Scientist: This site on ribonuclease VapC mixes exposed hydrophobic side chains with charged and polar ones, so an antibody must cover greasy patches without leaving buried polar groups unpaired.

The target is: MTSGSALFDTNILIDLFSGRREAKQALEAWPPQNAISLITWMEVMVGAKKYHQEQRTRMALSTFNIINISQDIAERSVALRQEYKLKLPDAIILATAQLHRLELITRNTKDFAGIPGVVTPYELHPE

The starting Fv is: VH: EVQLVQSGAEVKKPGSSVKVSCKASGYTSKKYLDHWVRQAPGQGLEWIGEIGYFYIGANYNQKFKDRATLTVDKSTSTAYMELSSLRSEDTAVYYCAREEISYVPFSGMHIWGQGTLVTVSS VL: DIQMTQSPSSVSASVGDRVTITCKASQGIGNNLAWYQQKPGKSPKLLIYAADNLQSGVPSRFSDSGSGTDFTLTISSLQPEDFATYFCQQGGYDPWTFGGGTKVEIK

Structure prediction before any mutation:
């Protein structure tokens, strides 16, 4: 059992909400009190299909520890974007994980390659 | 350990309305949606709609949108389903069912009321 | 609306038999499927949700498999209390729709 705490990237939540068991297993490999960035909350809510789907999505997201963007996170996001050439949303998510001492759980191997504290729990196979 | 207790059977004439209640007892800290599902005699299950208690509103099967109204009374922990313009084909057992919402948006309806038989006959 | 085609409509089986029930969705629903058991005169009872999530208190002889459009409920060794009607339900796209049911009867 993994003993640390985790911050889950948007792509993991999108997979989870489409019913993929790989995403569910990835969440369950970590202790409760799963965290997400406010950016992830926003990205998932933008993708809600209908108004009544928005209702279910909001209820499910409310079970996560949603971490707001503090000034410290904003400052570190700027540094991470400059150092790793990350898009700003990714930089914010990584900064959130680093400042809160969380492992970042993501399928995004390309943008986060070589960055410490990033875990890729599964890959999706092309169809 | 939540239990759902529904109002008693009803006999209705075509063209009238019926309002079925579903009272929740017991405690939960979990978020949930209450569903209404009907089953005509010897038939399968048909979803009517869902509603949350926390000002989230109702979501209807389009088949019933013009005739069904789902409401909640938070002070009594009671959900209601009203179906208007009744026809003989609306004769069915009407169930309320609760889906507890966790970190996934679909987990199935694990708590069911006992059902309410509504008979529509002239 | 997503149609859920369930087969067979009935099956005659003996205690100890392996019973397999299939459910096909008219389009992909990921793993957003639930299985229910219903005995005559009773409310449905949830068995499995979101593929392979066995509801607490449900015997391990119940399992499911599949994803996308094709799903299977398996009872590995049928017990006397398992004679009932079984329904699948999709939870991927509203309206939430049910299969037509499969009645498992004593042979």
């Amino acid at each position: 059992m993994t003993s640390g705490s985790a911050l889950f990237d948007t792509n993991i939540l999108i997979d989870l909400f489409s019913g993929r068991r790989e995403a569910k297993q990835a969440l369950e490999a970590w202790p409760p009190q799963n965290a997400i960035s406010l950016i992830t909350w926003m990205e998932v809510m933008v993708g809600a299909k209908k108004y009544h789907q928005e209702q279910r999505t909001r209820m499910a997201l409310s079970t996560f520890n949603i971490i707001n963007i503090s000034q410290d996170i904003a400052e570190r996001s700027v540094a991470l974007r400059q150092e790793y050439k990350l898009k700003l949303p990714d930089a914010i998510i990584l900064a959130t994980a680093q400042l809160h001492r969380l492992e970042l759980i993501t399928r995004n191997t390309k943008d986060f390659a070589g960055i410490p504290g990033v875990v890729t729990p599964y890959e999706l196979h092309p169809e | 350990e939540v239990q759902l207790v529904q109002s008693g059977a009803e006999v209705k004439k075509p063209g009238s309305s019926v309002k079925v209640s579903c009272k929740a007892s017991g405690y939960t800290s979990k978020k949930y949606l209450d569903h209404w599902v009907r089953q005509a005699p010897g038939q399968g299950l048909e979803w009517i709609g869902e509603i949350g208690y926390f000002y989230i509103g109702a979501n209807y099967n389009q088949k019933f949108k013009d005739r069904a109204t789902l409401t909640v009374d938070k002070s009594t922990s009671t959900a209601y389903m009203e179906l208007s313009s009744l026809r003989s084909e609306d004769t069915a057992v009407y169930y309320c069912a609760r889906e507890e919402i966790s970190y996934v948006p679909f987990s199935g309806m694990h708590i069911w009321g006992q059902g309410t038989l509504v008979t529509v006959s002239s | 609306d997503i149609q859920m085609t369930q087969s067979p409509s009935s099956v005659s089986a003996s205690v100890g038999d392996r019973v397999t029930i299939t459910c096909k969705a008219s389009q992909g629903i990921g793993n957003n499927l639930a299985w229910y058991q219903q005995k005559p005169g009773k409310s449905p009872k949830l068995l499995i949700y979101a593929a392979d999530n066995l509801q607490s208190g449900v015997p391990s002889r119940f399992s499911d498999s599949g994803s996308g459009t094709d799903f299977t409920l398996t009872i590995s060794s049928l017990q006397p209390e398992d004679f009932a009607t079984y329904f699948c339900q999709q939870g991927g796209y509203d309206p939430w729709t049910f299969g037509g049911g499969t009645k498992v009867e004593i042979k």

Colleague: Every structure and binding outcome here is computed rather than measured. Binder residues carry HC or LC, for heavy or light chain, and unprefixed residues are the target's. Numbering is sequential along each chain.

Scientist: Would LC N31->R make the complex more or less stable?

Colleague: More stable, by prediction, so it becomes the reference, the design we build on. In the first LC loop, asparagine hydrogen-bonds to the G19 backbone. Arginine instead makes a backbone bond with S18, lies against G19 and R20, and forms a salt bridge with E22. These contacts probably outweigh repulsion from nearby R20 and R21.

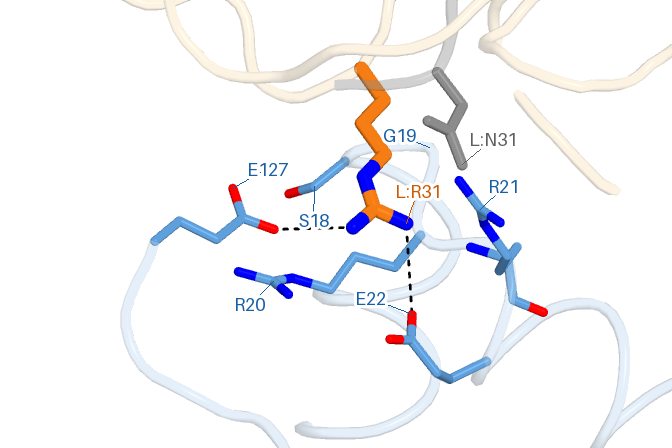
LC N31->R near S18 through E22, with the old side chain gray, the new one orange and target residues blue. The close-ups each come from a single predicted structure, whose polar contacts are dashed; the text follows the consensus of the predictions, so the two can differ.

Scientist: I only have budget for improvements. Does LC W96->Y qualify?

Colleague: No, predicted binding drops. Both rings rest against R56 from the third LC loop. Tyrosine adds a hydrogen bond to it, but HC L33 loses Q55 and R56, and HC I101 loses A60. The larger tryptophan may support the surrounding packing.

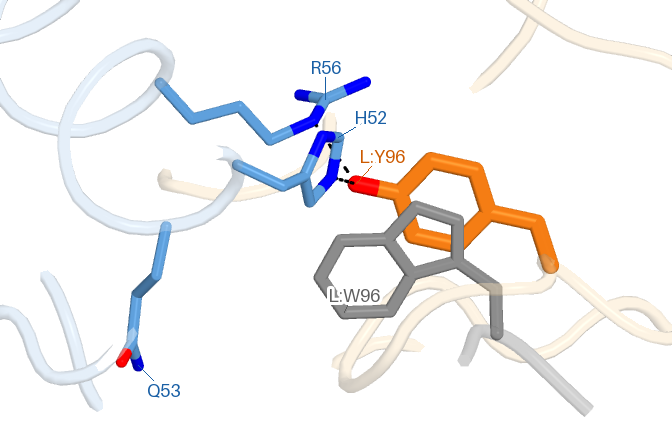
LC W96->Y beside H52, Q53 and R56.

Scientist: Would LC N32->S bind better or worse than the reference?

Colleague: Worse, in the model. Asparagine hydrogen-bonds to the F17 backbone, while serine, perhaps too short, finds no lasting partner. Neighbouring LC R31 also loses its S18 bond and E22 salt bridge.

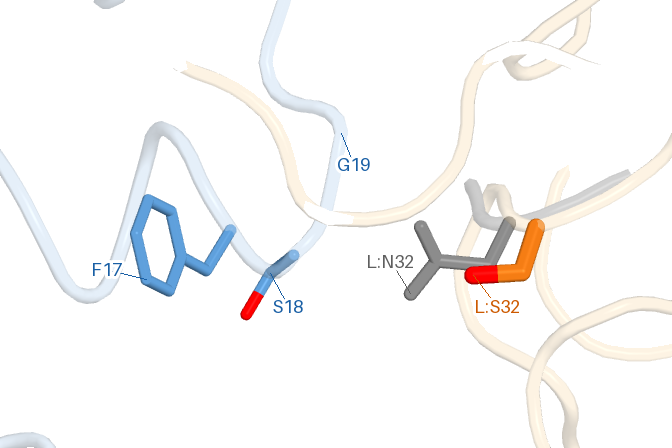
LC N32->S beside F17, S18 and G19.

Scientist: What would you anticipate from HC P105->G / LC D94->S / LC W96->Y?

Colleague: A predicted decline. Proline, in the third HC loop, fits against F17, R56 and A60 and bonds to R56 through its backbone; glycine only grazes L16 and F17. LC S94 gains contact with H52, and LC Y96 bonds to Q53 and R56, apparently without making up the difference.

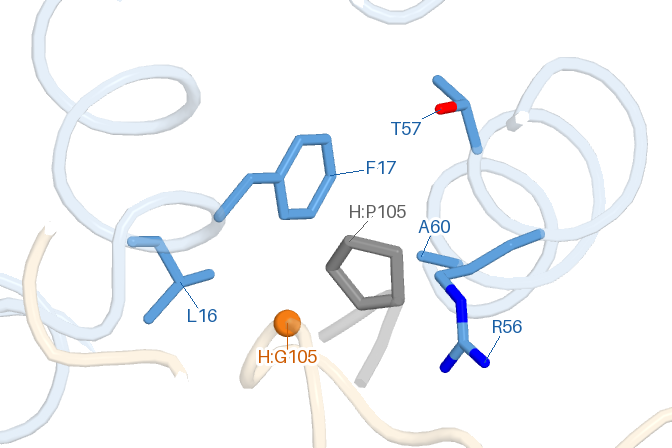
HC P105->G among L16, F17, R56 and A60.

Scientist: Would HC G57->L / LC G92->H / LC D94->S raise or lower stability?

Colleague: It is predicted to raise it, and all three mutations carry forward. Both glycines offer little contact. Leucine, in the second HC loop, packs against Q55 and makes a backbone hydrogen bond to it, while LC H92 makes one to Q53. LC 94 stays marginal. The glycine replacements plausibly help, though neither is isolated.

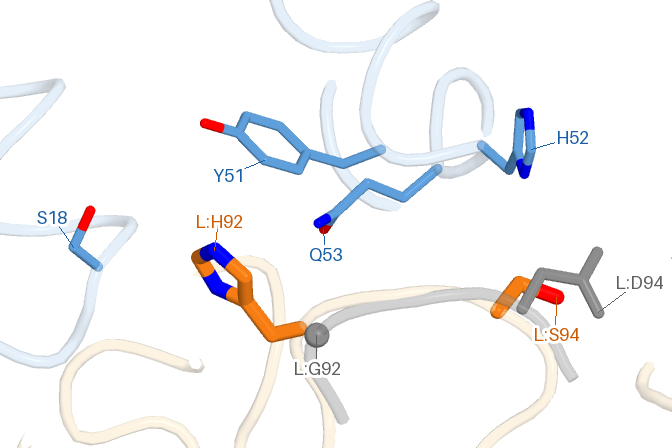
LC G92->H / LC D94->S near Y51, H52 and Q53.

Scientist: Does HC S102->T / HC V104->L / LC W96->Y earn a place in my budget?

Colleague: It doesn't; computed binding falls. HC 102 remains peripheral and HC 104 still meets L16. Tyrosine bonds to Q53 and R56, but HC P105 stops packing against R56 and A60, and HC K31 against M59. Again, added hydrogen bonds seem a poor exchange for packing.

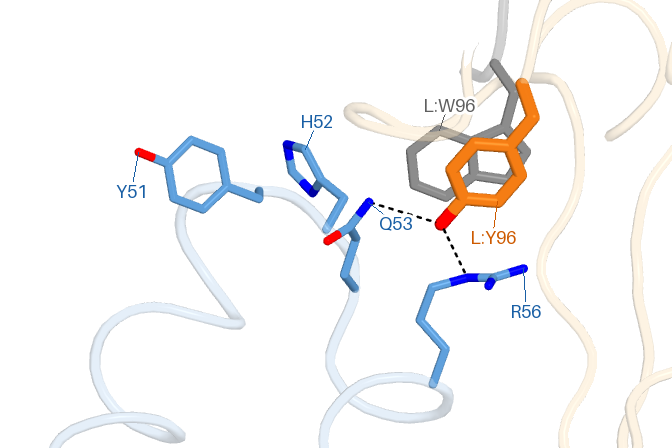
LC W96->Y with Y51, H52, Q53 and R56.

Scientist: Is HC P105->G alone better or worse than the reference?

Colleague: Far worse, by prediction. Proline's contacts with F17, R56 and A60 give way to a backbone bond with L16. HC V104 shifts from L16 to K24, and HC Y103 loses its bond to E28. The ring probably both fills space and holds the loop in shape.

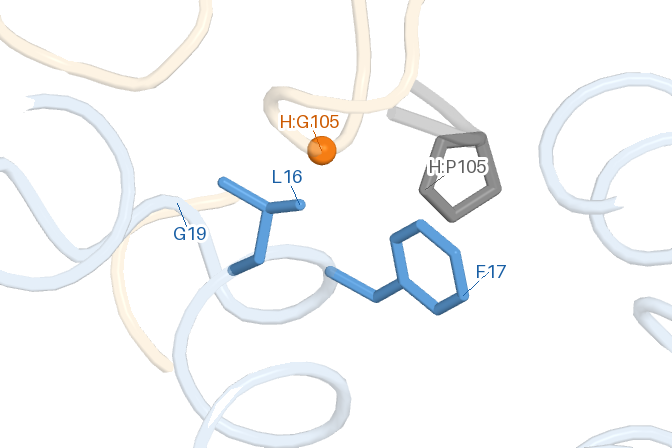
HC P105->G near L16, F17 and G19, with the old binder laid onto the new pose.

Scientist: What do you expect of HC Y32->V / HC P105->G / LC Y93->S?

Colleague: Weaker modelled binding. HC 32 only brushes M59 either way. LC S93 keeps tyrosine's contact with Y51 and adds a bond to its backbone. Glycine again gives up proline's packing, the likeliest cause given its effect alone.

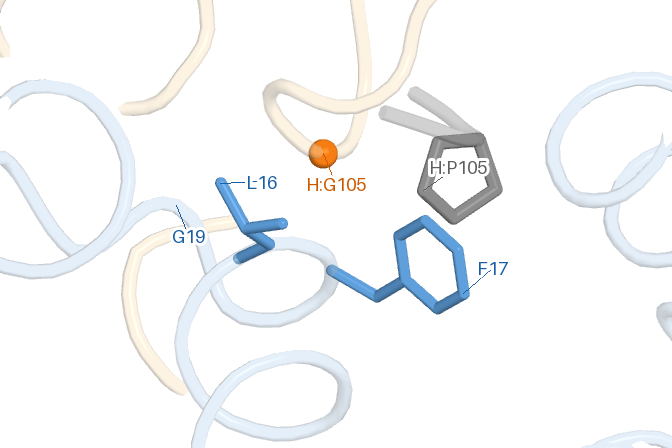
HC P105->G beside L16, F17 and G19, with the old binder superimposed on the new pose.

Scientist: With HC L57->E / HC Y103->K / HC P105->G, is the complex more or less stable?

Colleague: Less stable, the prediction says. Glutamate keeps the backbone bond to Q55 but lacks leucine's packing. Lysine retains L27 and F64 while trading L16 and E28 for T63 and N34. Glycine hardly engages the target, and HC E50 loses its salt bridge with R56, so several losses could contribute.

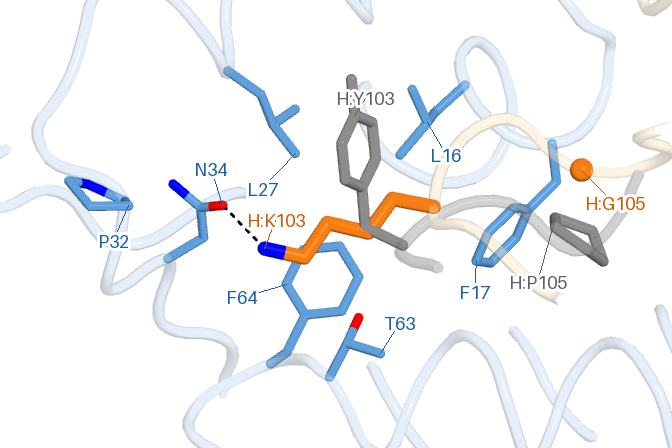
HC Y103->K / HC P105->G among L16, F17, L27, N34, T63 and F64.

Scientist: Is HC E99->T / HC I101->V / LC Y93->R worth funding?

Colleague: No, predicted binding falls sharply. In the third HC loop, threonine forfeits glutamate's salt bridge with R56, and valine keeps M59 but loses A60. LC R93 holds Y51 and adds a hydrogen bond to H52. I suspect the lost charge pairing, although this mutant cannot separate the three effects.

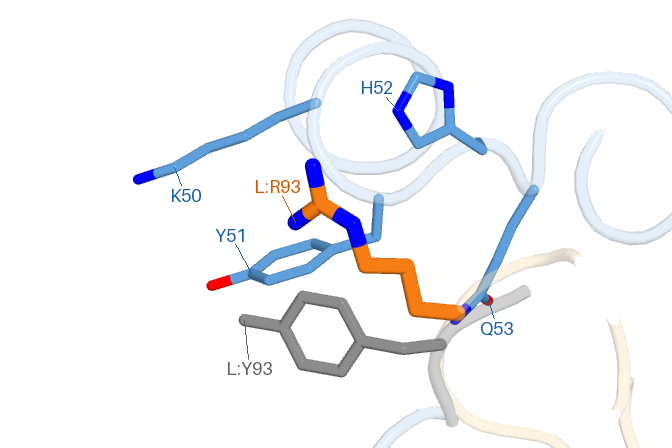
LC Y93->R beside K50, Y51, H52 and Q53.

Scientist: How would HC L57->G / HC P105->G / LC N32->L compare with the reference?

Colleague: It is expected to bind worse. The glycines preserve backbone bonds to Q55 and R56 but lose the side-chain packing. LC L32 exchanges the F17 backbone bond for contact with S18. Backbone bonds alone appear insufficient at those HC positions.

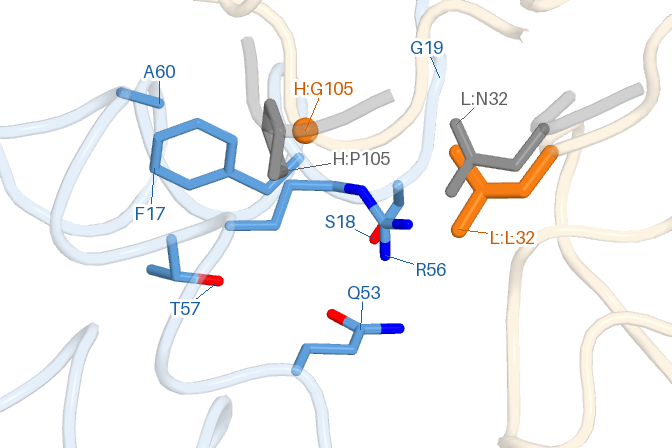
HC P105->G / LC N32->L near F17, S18, R56 and A60.

Scientist: What outcome would you anticipate for HC Y103->S / LC G30->D / LC N32->L?

Colleague: A predicted improvement, making this the reference. Where glycine merely skims S18, LC D30 packs against it and hydrogen-bonds to it. LC L32 again leaves F17 for S18, and LC Y93 gains H52. Serine keeps F64 but surrenders tyrosine's contacts with L16, L27 and E28. Gains around S18 may compensate; the contacts don't show why serine itself would help.

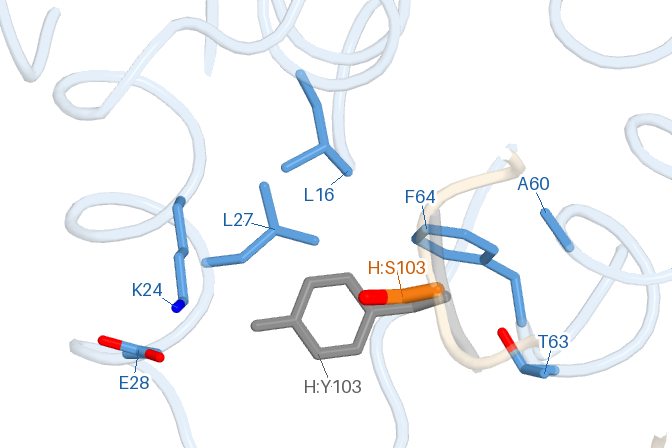
HC Y103->S among L16, L27, E28 and F64.

Scientist: Would HC I101->Y / HC S103->I / LC W96->Y stabilize or destabilize the complex?

Colleague: Destabilize it greatly, in the model. HC Y101 keeps M59 but loses A60, and HC I103 contacts K24 and L27 instead of F64. LC Y96 bonds to R56, yet HC P105 loses its packing with R56 and A60. Bulkier residues may displace the HC loop, compounding a tryptophan replacement that is unfavorable alone.

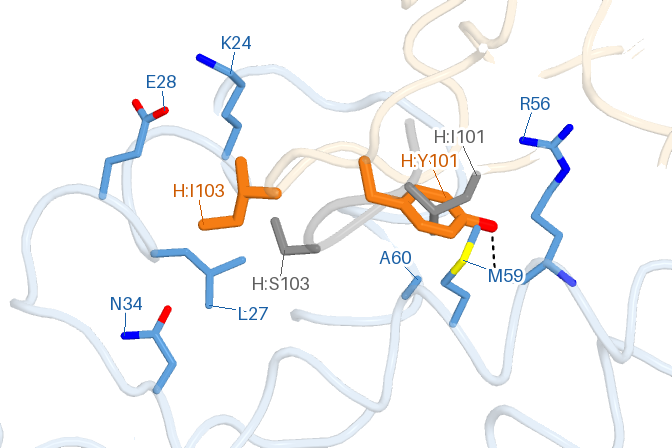
HC S103->I / HC I101->Y near K24, L27, M59 and A60.

Scientist: Does HC Y55->W / LC G91->A / LC H92->L qualify for my budget?

Colleague: No, computed binding goes down. In the second HC loop, tyrosine spans R58 and M59, whereas tryptophan meets only R58. LC A91 gains a backbone bond to Q53, and LC L92 preserves histidine's contacts with Y51 and Q53. LC D30 loses its S18 bond, which may matter alongside the missing M59 contact.

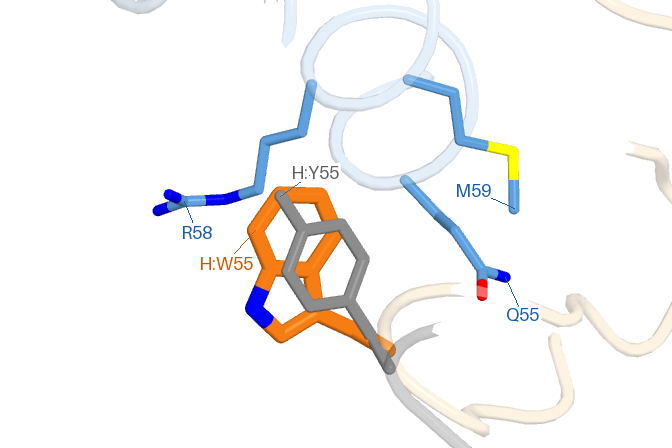
HC Y55->W beside Q55, R58 and M59.

Scientist: Which design comes out best overall?

Colleague: The one carrying HC G57->L / HC Y103->S / LC G30->D / LC N31->R / LC N32->L / LC G92->H / LC D94->S. It is predicted to bind far better than the start, with a confidently modelled interface.

Its sequence is: VH: EVQLVQSGAEVKKPGSSVKVSCKASGYTSKKYLDHWVRQAPGQGLEWIGEIGYFYILANYNQKFKDRATLTVDKSTSTAYMELSSLRSEDTAVYYCAREEISSVPFSGMHIWGQGTLVTVSS VL: DIQMTQSPSSVSASVGDRVTITCKASQGIDRLLAWYQQKPGKSPKLLIYAADNLQSGVPSRFSDSGSGTDFTLTISSLQPEDFATYFCQQGHYSPWTFGGGTKVEIK

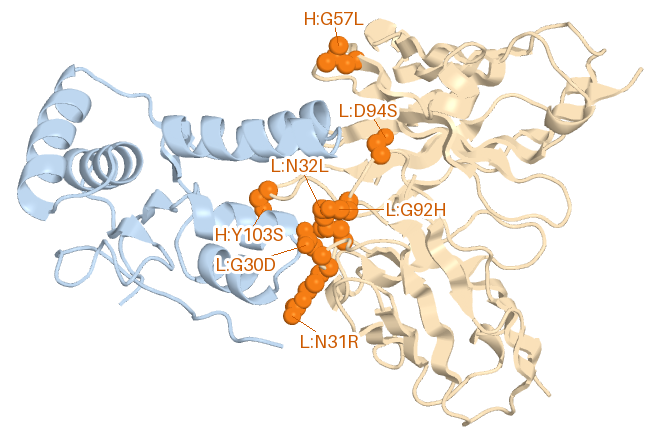
The final complex, with the target pale blue, the binder pale orange and side chains that differ from the start as orange spheres.

Scientist: So what does this target want from a binder?

Colleague: The predictions favor surrounding R56 with acids at HC 50 and HC 99 and with packing from HC L33, HC P105 and LC W96. Single mutations support that proline and tryptophan directly. Nearby, HC I101 covers M59 and A60, and HC Y55 covers R58 and M59.

Around that core, they favor arginine at LC 31 and, on evidence from combined mutations, LC D30 and LC L32 against S18, HC L57 against Q55, and LC H92 by Y51 and Q53. HC 103 can be small.

Avoid glycine at HC 105, tyrosine at LC 96 and serine at LC 32, and be wary of removing an acid beside R56 or gaining a hydrogen bond at the expense of packing there.